The target is a STAS domain-containing protein from Limnobacter.

Target sequence: MITLDEKDNVLQAQVQAKVIDAKTAGLVRETLMEHVPRCRRFILDLQLCQLVDSGGLAGVVMLLKGMNANQCELVLCNLNKPVTSLFQLTRMDRLFKIEADVPAAQAYFKAQA

Starting binder sequence: NSELNSDLEEFLEAIVKSGEAEEFVKLIKDLIKEGDEDSEEYKAVAEFAEKLERALKKRRKKQ

Computed backbone of the complex, before any changes:
Amino acid sequence: MITLDEKDNVLQAQVQAKVIDAKTAGLVRETLMEHVPRCRRFILDLQLCQLVDSGGLAGVVMLLKGMNANQCELVLCNLNKPVTSLFQLTRMDRLFKIEADVPAAQAYFKAQA
Amino acid sequence: NSELNSDLEEFLEAIVKSGEAEEFVKLIKDLIKEGDEDSEEYKAVAEFAEKLERALKKRRKKQ
């Protein structure tokens, strides 16, 4: 599932799945988009995620497209080495704002204020 | 780096095999169109999209 925590107008979502596939990514997108436009700043915390498959990656890119279309900002954090390598391999690290952990993602949003 | 290129080709084939390649290419192209097309970040992403399109075309020829 997905654990939500809202703080300082930033919605933090921690994915409770070890694998992000197309179904999990779709659920993440549906859940986060329910808070648009009330929330415009999102942190997606992948601390518990061990793997993102091809369907999952496509779904996360779809989430980014939806965020951009609604003038929302999305920061990813806590990517493990395999997931980081996937984003680098596919150049998705050039599309997403990626921070090391939740405090760094929060600091990113705070610096923009 | 030839090792990284081999991993990329394997991943591209997996996306094509999963049946998600056409949608993924469309998503990437839409993002590039909506963003700054001249940026180095989007150029790198466009290169990935082109490789995925070629992998999709190659698989269609084998069928």

All structures and binding outcomes described here come from computational prediction, and none has been measured.

## Variant 1: L8M

L8M, in the binder's first helix, is predicted to be tolerated, leaving the design about level with the start. The starting design cannot be placed on the target with confidence, so there are no earlier contacts to compare. In the variant, M8 rests against the target's L89, a reasonable hydrophobic pairing that brings no clear gain. The starting design remains the running best.

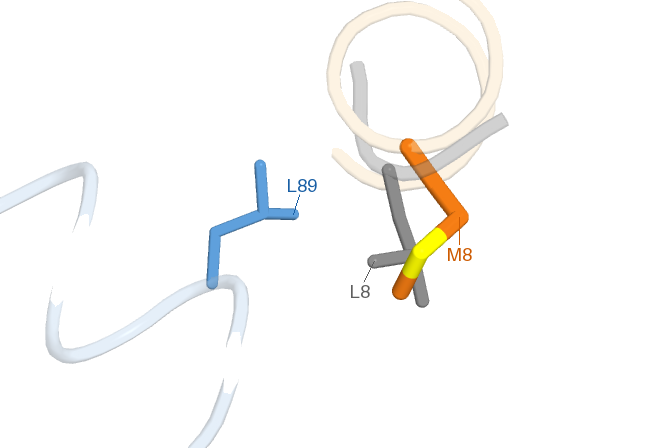
L8M beside the target's L89, with the old side chain in gray, the new one in orange and target residues in blue. Throughout, dashed lines are the polar contacts of just the one model drawn; only those that persist from model to model count as bonds in the text.

## Variant 2: K17R and G35R

Together, K17R and G35R are predicted to improve binding. The binder now has a modelled position on the target, in which R17 on helix 1 makes no lasting contact and R35 on helix 2 just grazes the target's R94 and L95. Replacing glycine with arginine adds reach and may steady the helix, but such light contact does little to explain the gain, and neither mutation is tested alone. Both are carried forward.

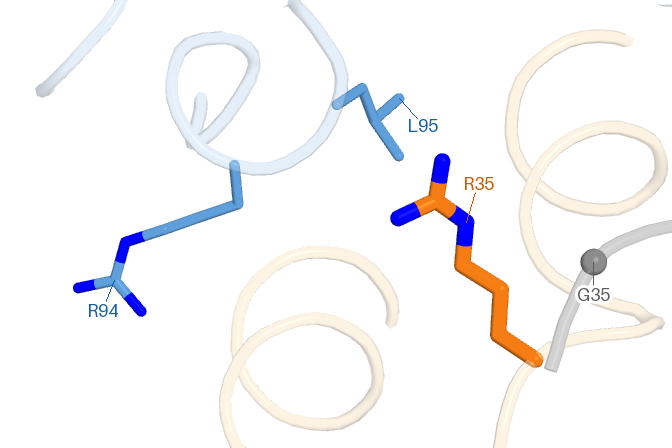
G35R with the target's R94 and L95.

## Variant 3: F24L

F24L comes out ahead in the prediction. On binder helix 2, F24 lies against the target's L57, A58 and V61, and the smaller leucine keeps A58 and V61 while letting go of L57. Helix 1 gains contacts at the same time, with the binder's F11 meeting the target's D53 and its I15 meeting S54. Removing the bulky ring may let the neighbouring helix settle closer to the target. This variant becomes the running best.

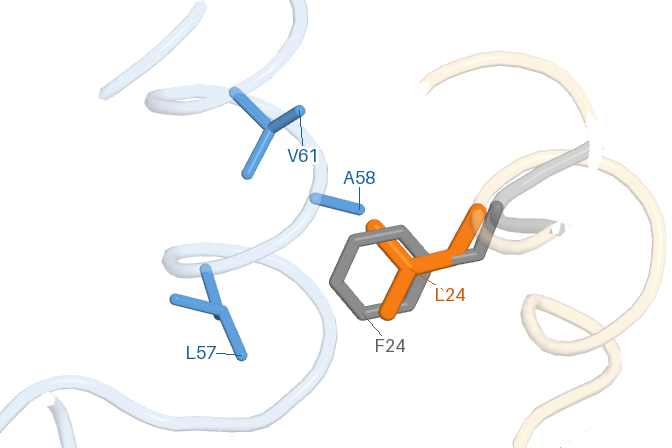
F24L with the target's L57, A58 and V61.

## Variant 4: I15L and E34R

The combination of I15L and E34R is predicted to impair binding. Binder position 15 sits against the target's S54 as either isoleucine or leucine, and position 34 has no consistent partner on the target before or after its charge is reversed. The contacts therefore do not explain the loss, and neither mutation is kept.

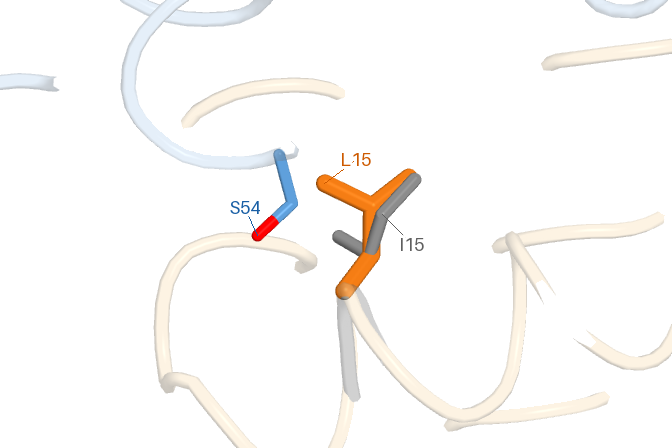
I15L next to the target's S54.

## Variant 5: E20L, L31I and R59Y

E20L, L31I and R59Y are jointly predicted to boost binding. On binder helix 2, position 20 trades a hydrogen bond to the backbone of the target's G55 for a nonpolar contact with A58. I31 touches the same target residues as the leucine it replaces: L64, K65 and L95. Position 59, on helix 3, stays clear of the target.

Nearby contacts rearrange. The salt bridge to the target's K65 passes from the binder's D30 to E34, the binder's R35 gains a hydrogen bond to the backbone of L95, and its E41 loses its packing against R94. More hydrophobic cover over A58 and the new hydrogen bond could both help, though no single mutation can be credited. All three join the running best.

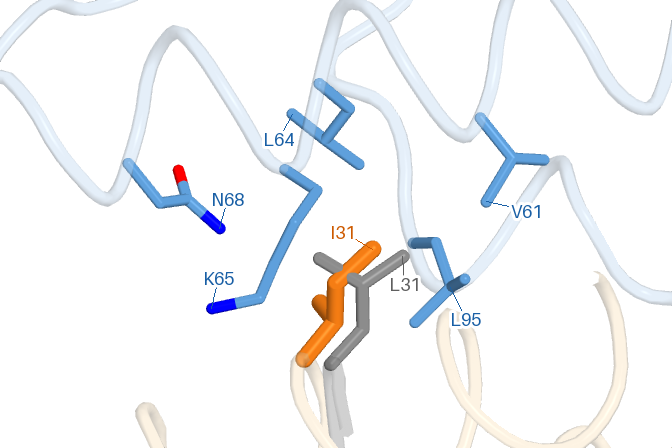
L31I among the target's V61, L64, K65, N68 and L95.

## Variant 6: E34Y and V45Q

E34Y with V45Q is predicted to be severely damaging. In the running best, the binder's E34 forms a salt bridge with the target's K65, and V45 on helix 3 nestles against the target's R91, R94 and L95. The variant has no reliable placement on the target. Tyrosine removes the charge pairing, while glutamine puts a longer, polar group where valine meets a leucine and two arginines, whose stems offer nonpolar surface. Either could be responsible, and both are dropped.

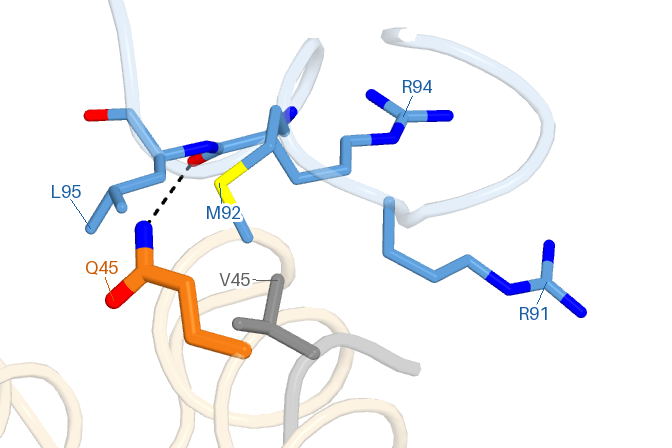
V45Q with the target's R91, M92, R94 and L95.

## Variant 7: V45A

On its own, V45A is predicted to diminish binding sharply. With alanine in place of the valine that meets the target's R91, R94 and L95, the prediction no longer settles on a bound arrangement. Alanine is nonpolar and favors helices, so the likely problem is the space left by the missing methyl groups. This isolates binder position 45 as important, and valine stays.

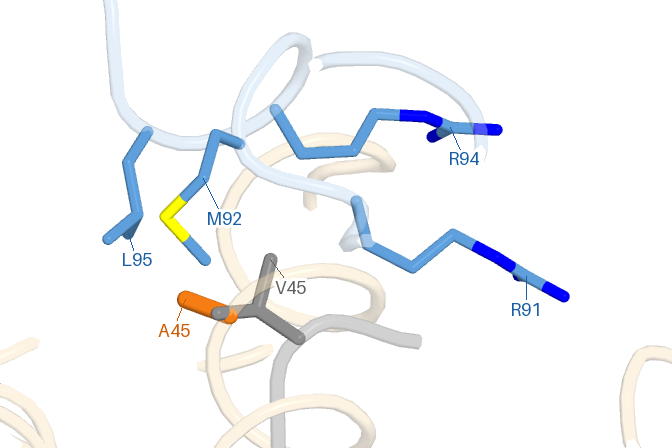
V45A laid onto the earlier design's pose, with the target's R91, M92, R94 and L95.

## Variant 8: L8F, I15P and Y42Q

The variant carrying L8F, I15P and Y42Q comes out far behind in the prediction. Beforehand, the binder's L8 contacts the target's L89, I15 contacts S54 and Y42 contacts L95. Afterward the binder cannot be positioned with confidence. Proline lacks the backbone hydrogen that a helix needs and may disrupt helix 1, although the added bulk at position 8 or the lost ring at 42 could also contribute. The running best is unchanged.

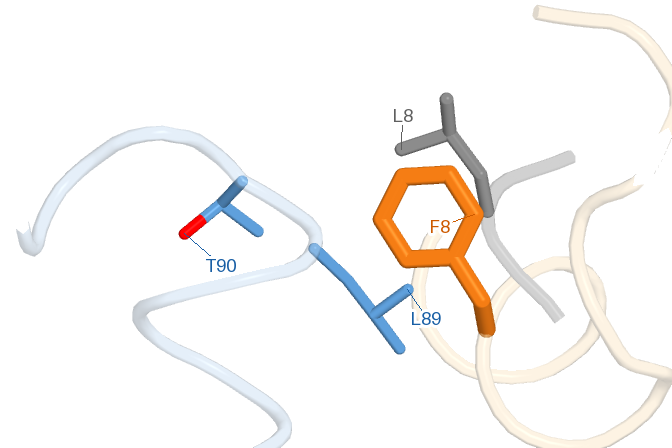
L8F beside the target's L89 and T90.

## Variant 9: R35K and E41D

R35K and E41D are predicted to be tolerated, with no clear net change. The binder's R35 lies against the target's L95 and hydrogen-bonds to its backbone, whereas lysine only brushes N68. On helix 3, D41 turns a faint contact with the target's R94 into packing and a salt bridge. The binder also loses packing between its I28 and the target's M92, and between its E34 and K65. The new charge pair may offset these losses, and the variant is not adopted.

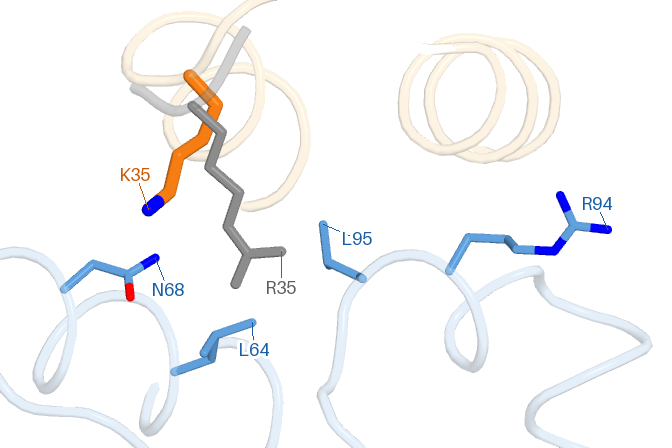
R35K with the target's L64, N68, R94 and L95.

## Variant 10: I31W and V45Y

Introducing I31W and V45Y is predicted to impair binding heavily. The binder's I31 fits against the target's L64, K65 and L95, and V45 meets L95 as well, alongside R91 and R94. With large aromatic rings at both positions, no dependable complex emerges. Overcrowding around the target's L95 is a plausible cause, though the two effects cannot be separated. Both mutations are discarded.

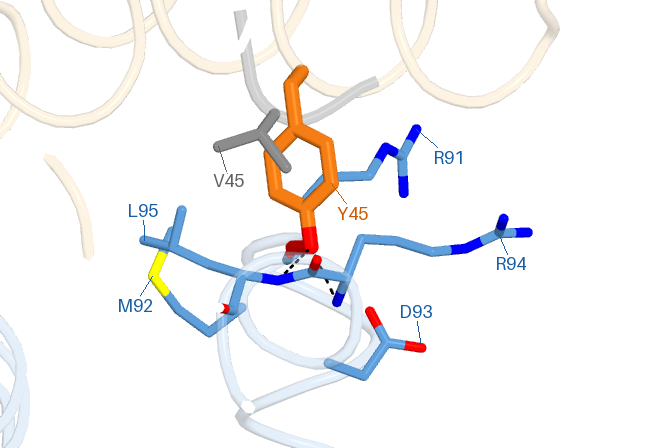
V45Y with the target's R91, M92, D93, R94 and L95.

## Variant 11: Y42W

Y42W alone is predicted to be strongly damaging. Tryptophan on binder helix 3 still leans on the target's L95, as tyrosine does, but the binder's I28 loses touch with the target's M92. That contact also disappears in variant 9 without a net penalty, so the contacts account poorly for so large a drop. The wider ring may disturb how helices 2 and 3 sit together. Tyrosine is retained.

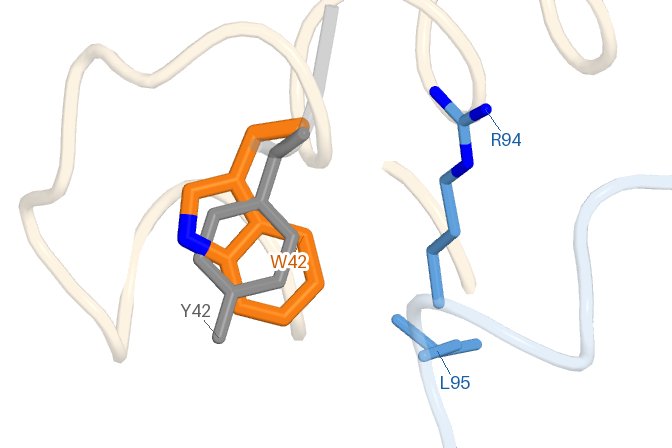
Y42W with the target's R94 and L95.

## Variant 12: D7A, I31Q and I32Q

In the prediction, D7A, I31Q and I32Q together fall far behind the running best. The binder's D7 and I32 have only glancing contacts, with the target's L89 and L95 respectively, while I31 is well seated against L64, K65 and L95. The variant has no trustworthy bound position. Two polar glutamines probably weaken the hydrophobic face of helix 2, and perhaps the binder's own core, but no mutation is isolated. None is kept.

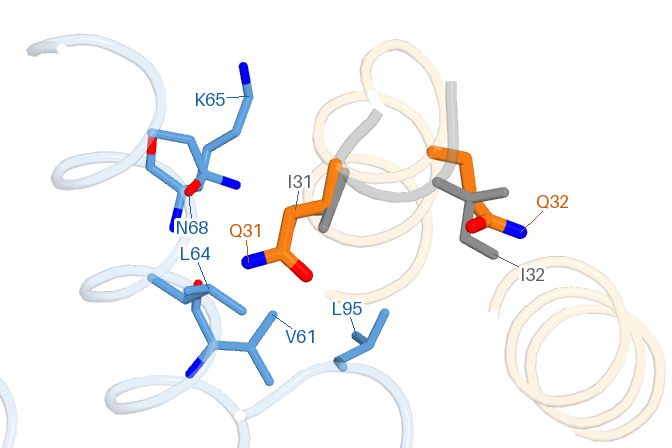
I31Q and I32Q laid onto the earlier design's pose, with the target's V61, L64, K65, N68 and L95.

## Variant 13: L27Y and I28F

Pairing L27Y with I28F is predicted to diminish binding greatly. These neighbours on binder helix 2 normally face the target, L27 against V61, M62 and K65, and I28 against M92 and L95. Once both are aromatic, the binder no longer docks convincingly. The rings may need more room than this closely fitted surface offers, and the running best stands.

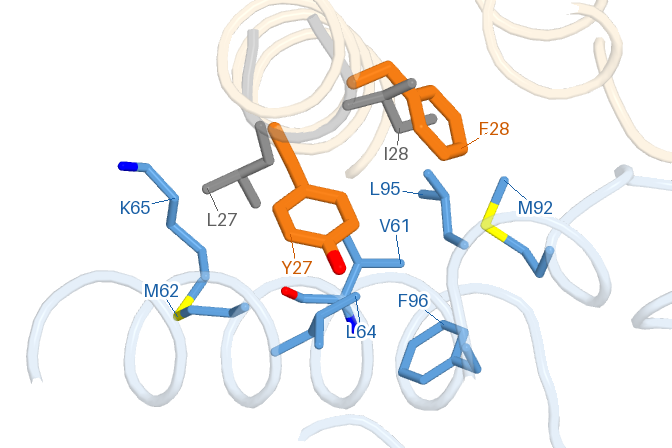
L27Y and I28F laid onto the earlier design's pose, with the target's V61, M62, L64, K65, M92, L95 and F96.

## Variant 14: A14G and L20P

A14G and L20P are predicted to impair binding by a wide margin. Glycine gives up the light touch of the binder's A14 on the target's S54, while proline at position 20 still meets A58. Packing is also lost between the binder's F11 and the target's D53, and between its E34 and K65. Glycine and proline both tend to destabilize helices, so a less secure backbone where helix 1 leads into helix 2 may matter more than any one contact. Neither mutation is carried forward.

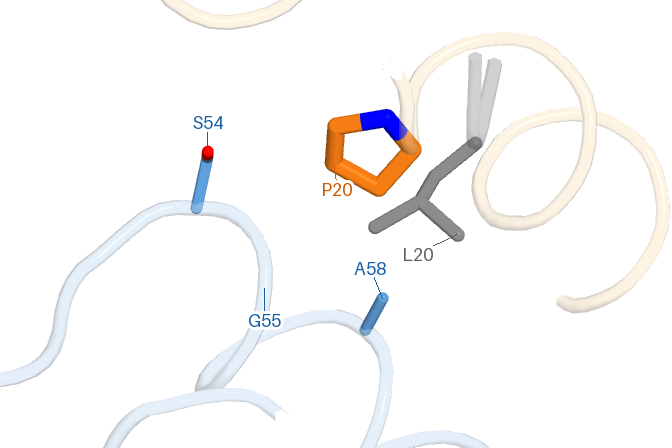
L20P with the target's S54, G55 and A58.

## Variant 15: D7L and L27A

D7L with L27A is predicted to be highly advantageous. Binder position 7 only skims the target's L89 with either side chain, though leucine removes a charge beside that hydrophobic residue. Alanine at 27 keeps the contact with the target's K65 and gives up V61 and M62.

Helix 2 then engages differently. The binder's E23 reaches the target's M62, and D30 takes back the K65 salt bridge from E34, which stops packing there. The binder's I28 loses the target's M92, and its K26 comes near the like-charged K65, normally an unfavorable arrangement. A small residue at 27 may let the helix seat better, which would fit the loss with tyrosine in variant 13, but both observations come from double mutants. This variant is the new running best.

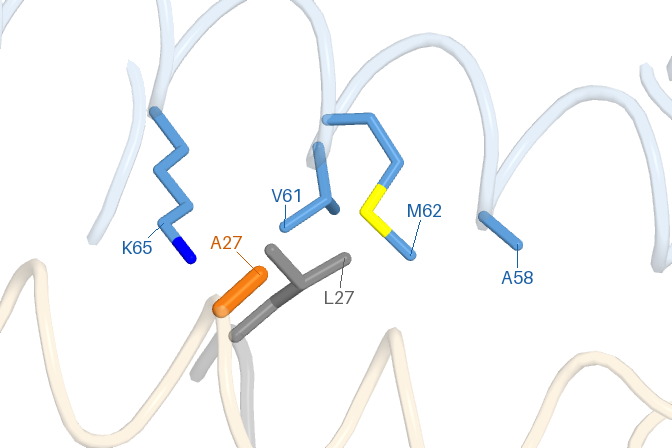
L27A with the target's A58, V61, M62 and K65.

## Variant 16: E34R

E34R is predicted to be tolerated, making little difference. The binder's E34 now has only marginal contact with the target's N68 and A69, and the longer arginine lies against both. The binder's K26 no longer sits close to the target's K65, but the salt bridge from D30 to K65 is lost too, so gains and losses may cancel. Glutamate stays in the running best.

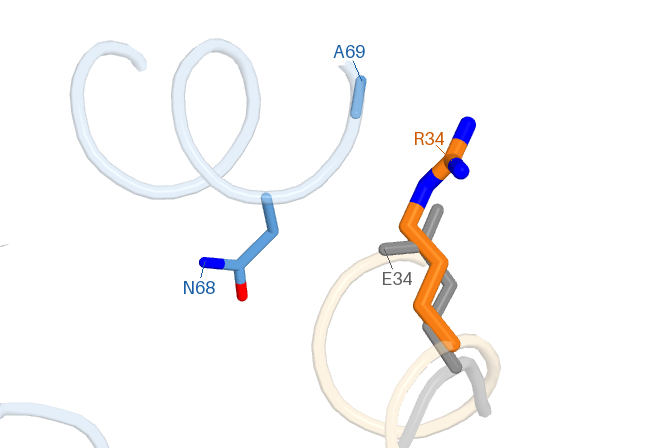
E34R with the target's N68 and A69.

## Variant 17: F11R and Y42R

With F11R and Y42R, the design comes out roughly even in the prediction. The binder's F11 covers the target's D53, S54, L57, L86 and T90, whereas arginine keeps L86 and forms a hydrogen bond to S54. R42 gives up tyrosine's contact with the target's L95.

Other binder residues appear to compensate: I28 meets the target's M92, R35 meets L95 and E41 meets R94, while K26 is no longer near K65. Neither ring seems indispensable in this design, but the variant offers no advantage and is set aside.

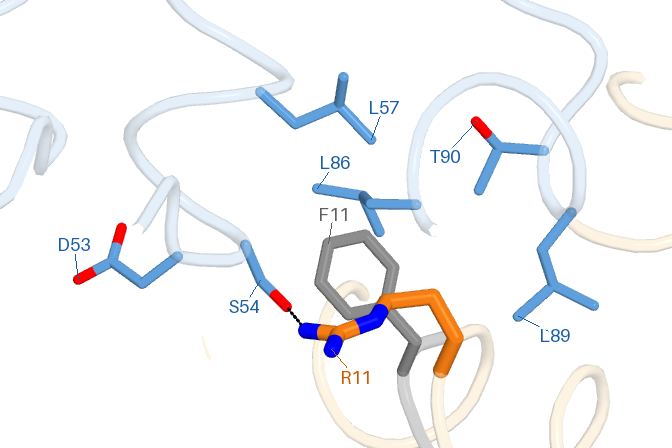
F11R with the target's D53, S54, L57, L86, L89 and T90.

## Variant 18: I15L

Tested alone, I15L is predicted to be neutral for binding. Leucine is the same size as isoleucine and keeps the contact with the target's S54. Both mutations of variant 4 are thus tolerated separately here, suggesting that the earlier loss depended on their combination or on the design they were made in. Isoleucine is kept.

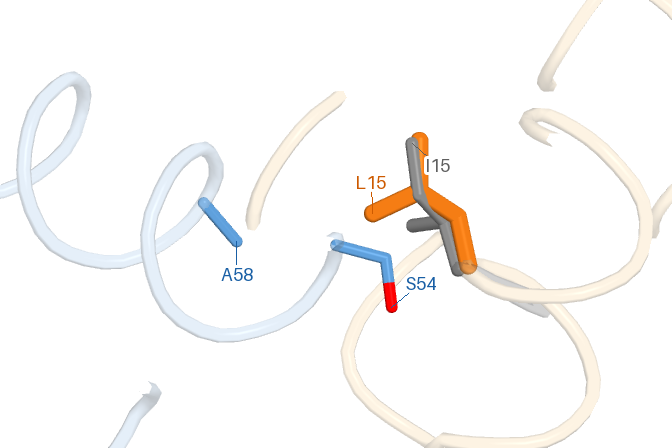
I15L with the target's S54 and A58.

## What the predictions favor

The overall best is variant 15, which carries D7L, K17R, E20L, F24L, L27A, L31I, G35R and R59Y. It comes out far ahead of the start in the prediction, and its interface is modelled with confidence.

Final binder sequence: NSELNSLLEEFLEAIVRSGLAEELVKAIKDIIKERDEDSEEYKAVAEFAEKLERALKKYRKKQ

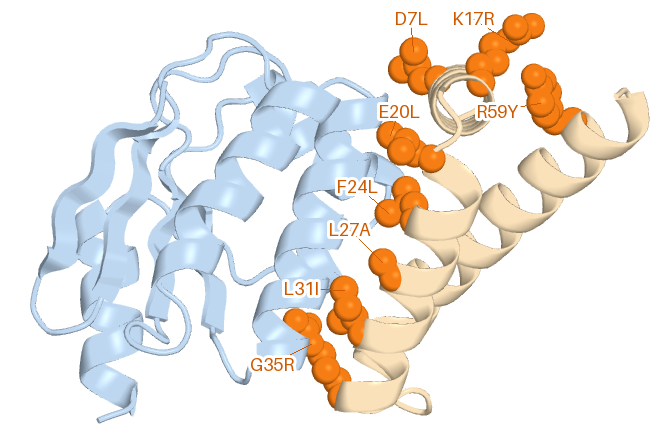
The whole final complex, with the target in pale blue, the binder in pale orange and the side chains that differ from the start as orange spheres.

The predictions favor small to medium nonpolar side chains along binder helix 2: L20 against the target's G55 and A58, L24 against A58 and V61, A27 against K65, and I31 against L64, K65 and L95. Leucine in place of phenylalanine at 24 is the one gain traced to a single mutation. Polar residues complete this face, with the binder's D30 pairing with the target's K65 and its R35 hydrogen-bonding to N68 and the backbone of L95.

On binder helix 3, the predictions favor valine at 45, against the target's R91, R94 and L95, where alanine appears too small. Around it, the binder's Y42 meets the target's L95, A44 meets R91, and F48 meets T90 and M92. Helix 1 adds L8 against the target's L89, I15 against S54, and F11 across the patch that includes L57 and L86. This helix seems more forgiving, accepting leucine at 15 and, together with Y42R, arginine at 11.

The clearest changes to avoid are alanine at binder position 45 and tryptophan at 42, each predicted to be very damaging alone. On the weaker evidence of combined mutations, the predictions also disfavor large aromatics at 27, 28, 31 and 45, glutamine at 31, 32 and 45, and proline or glycine within the contacting helices.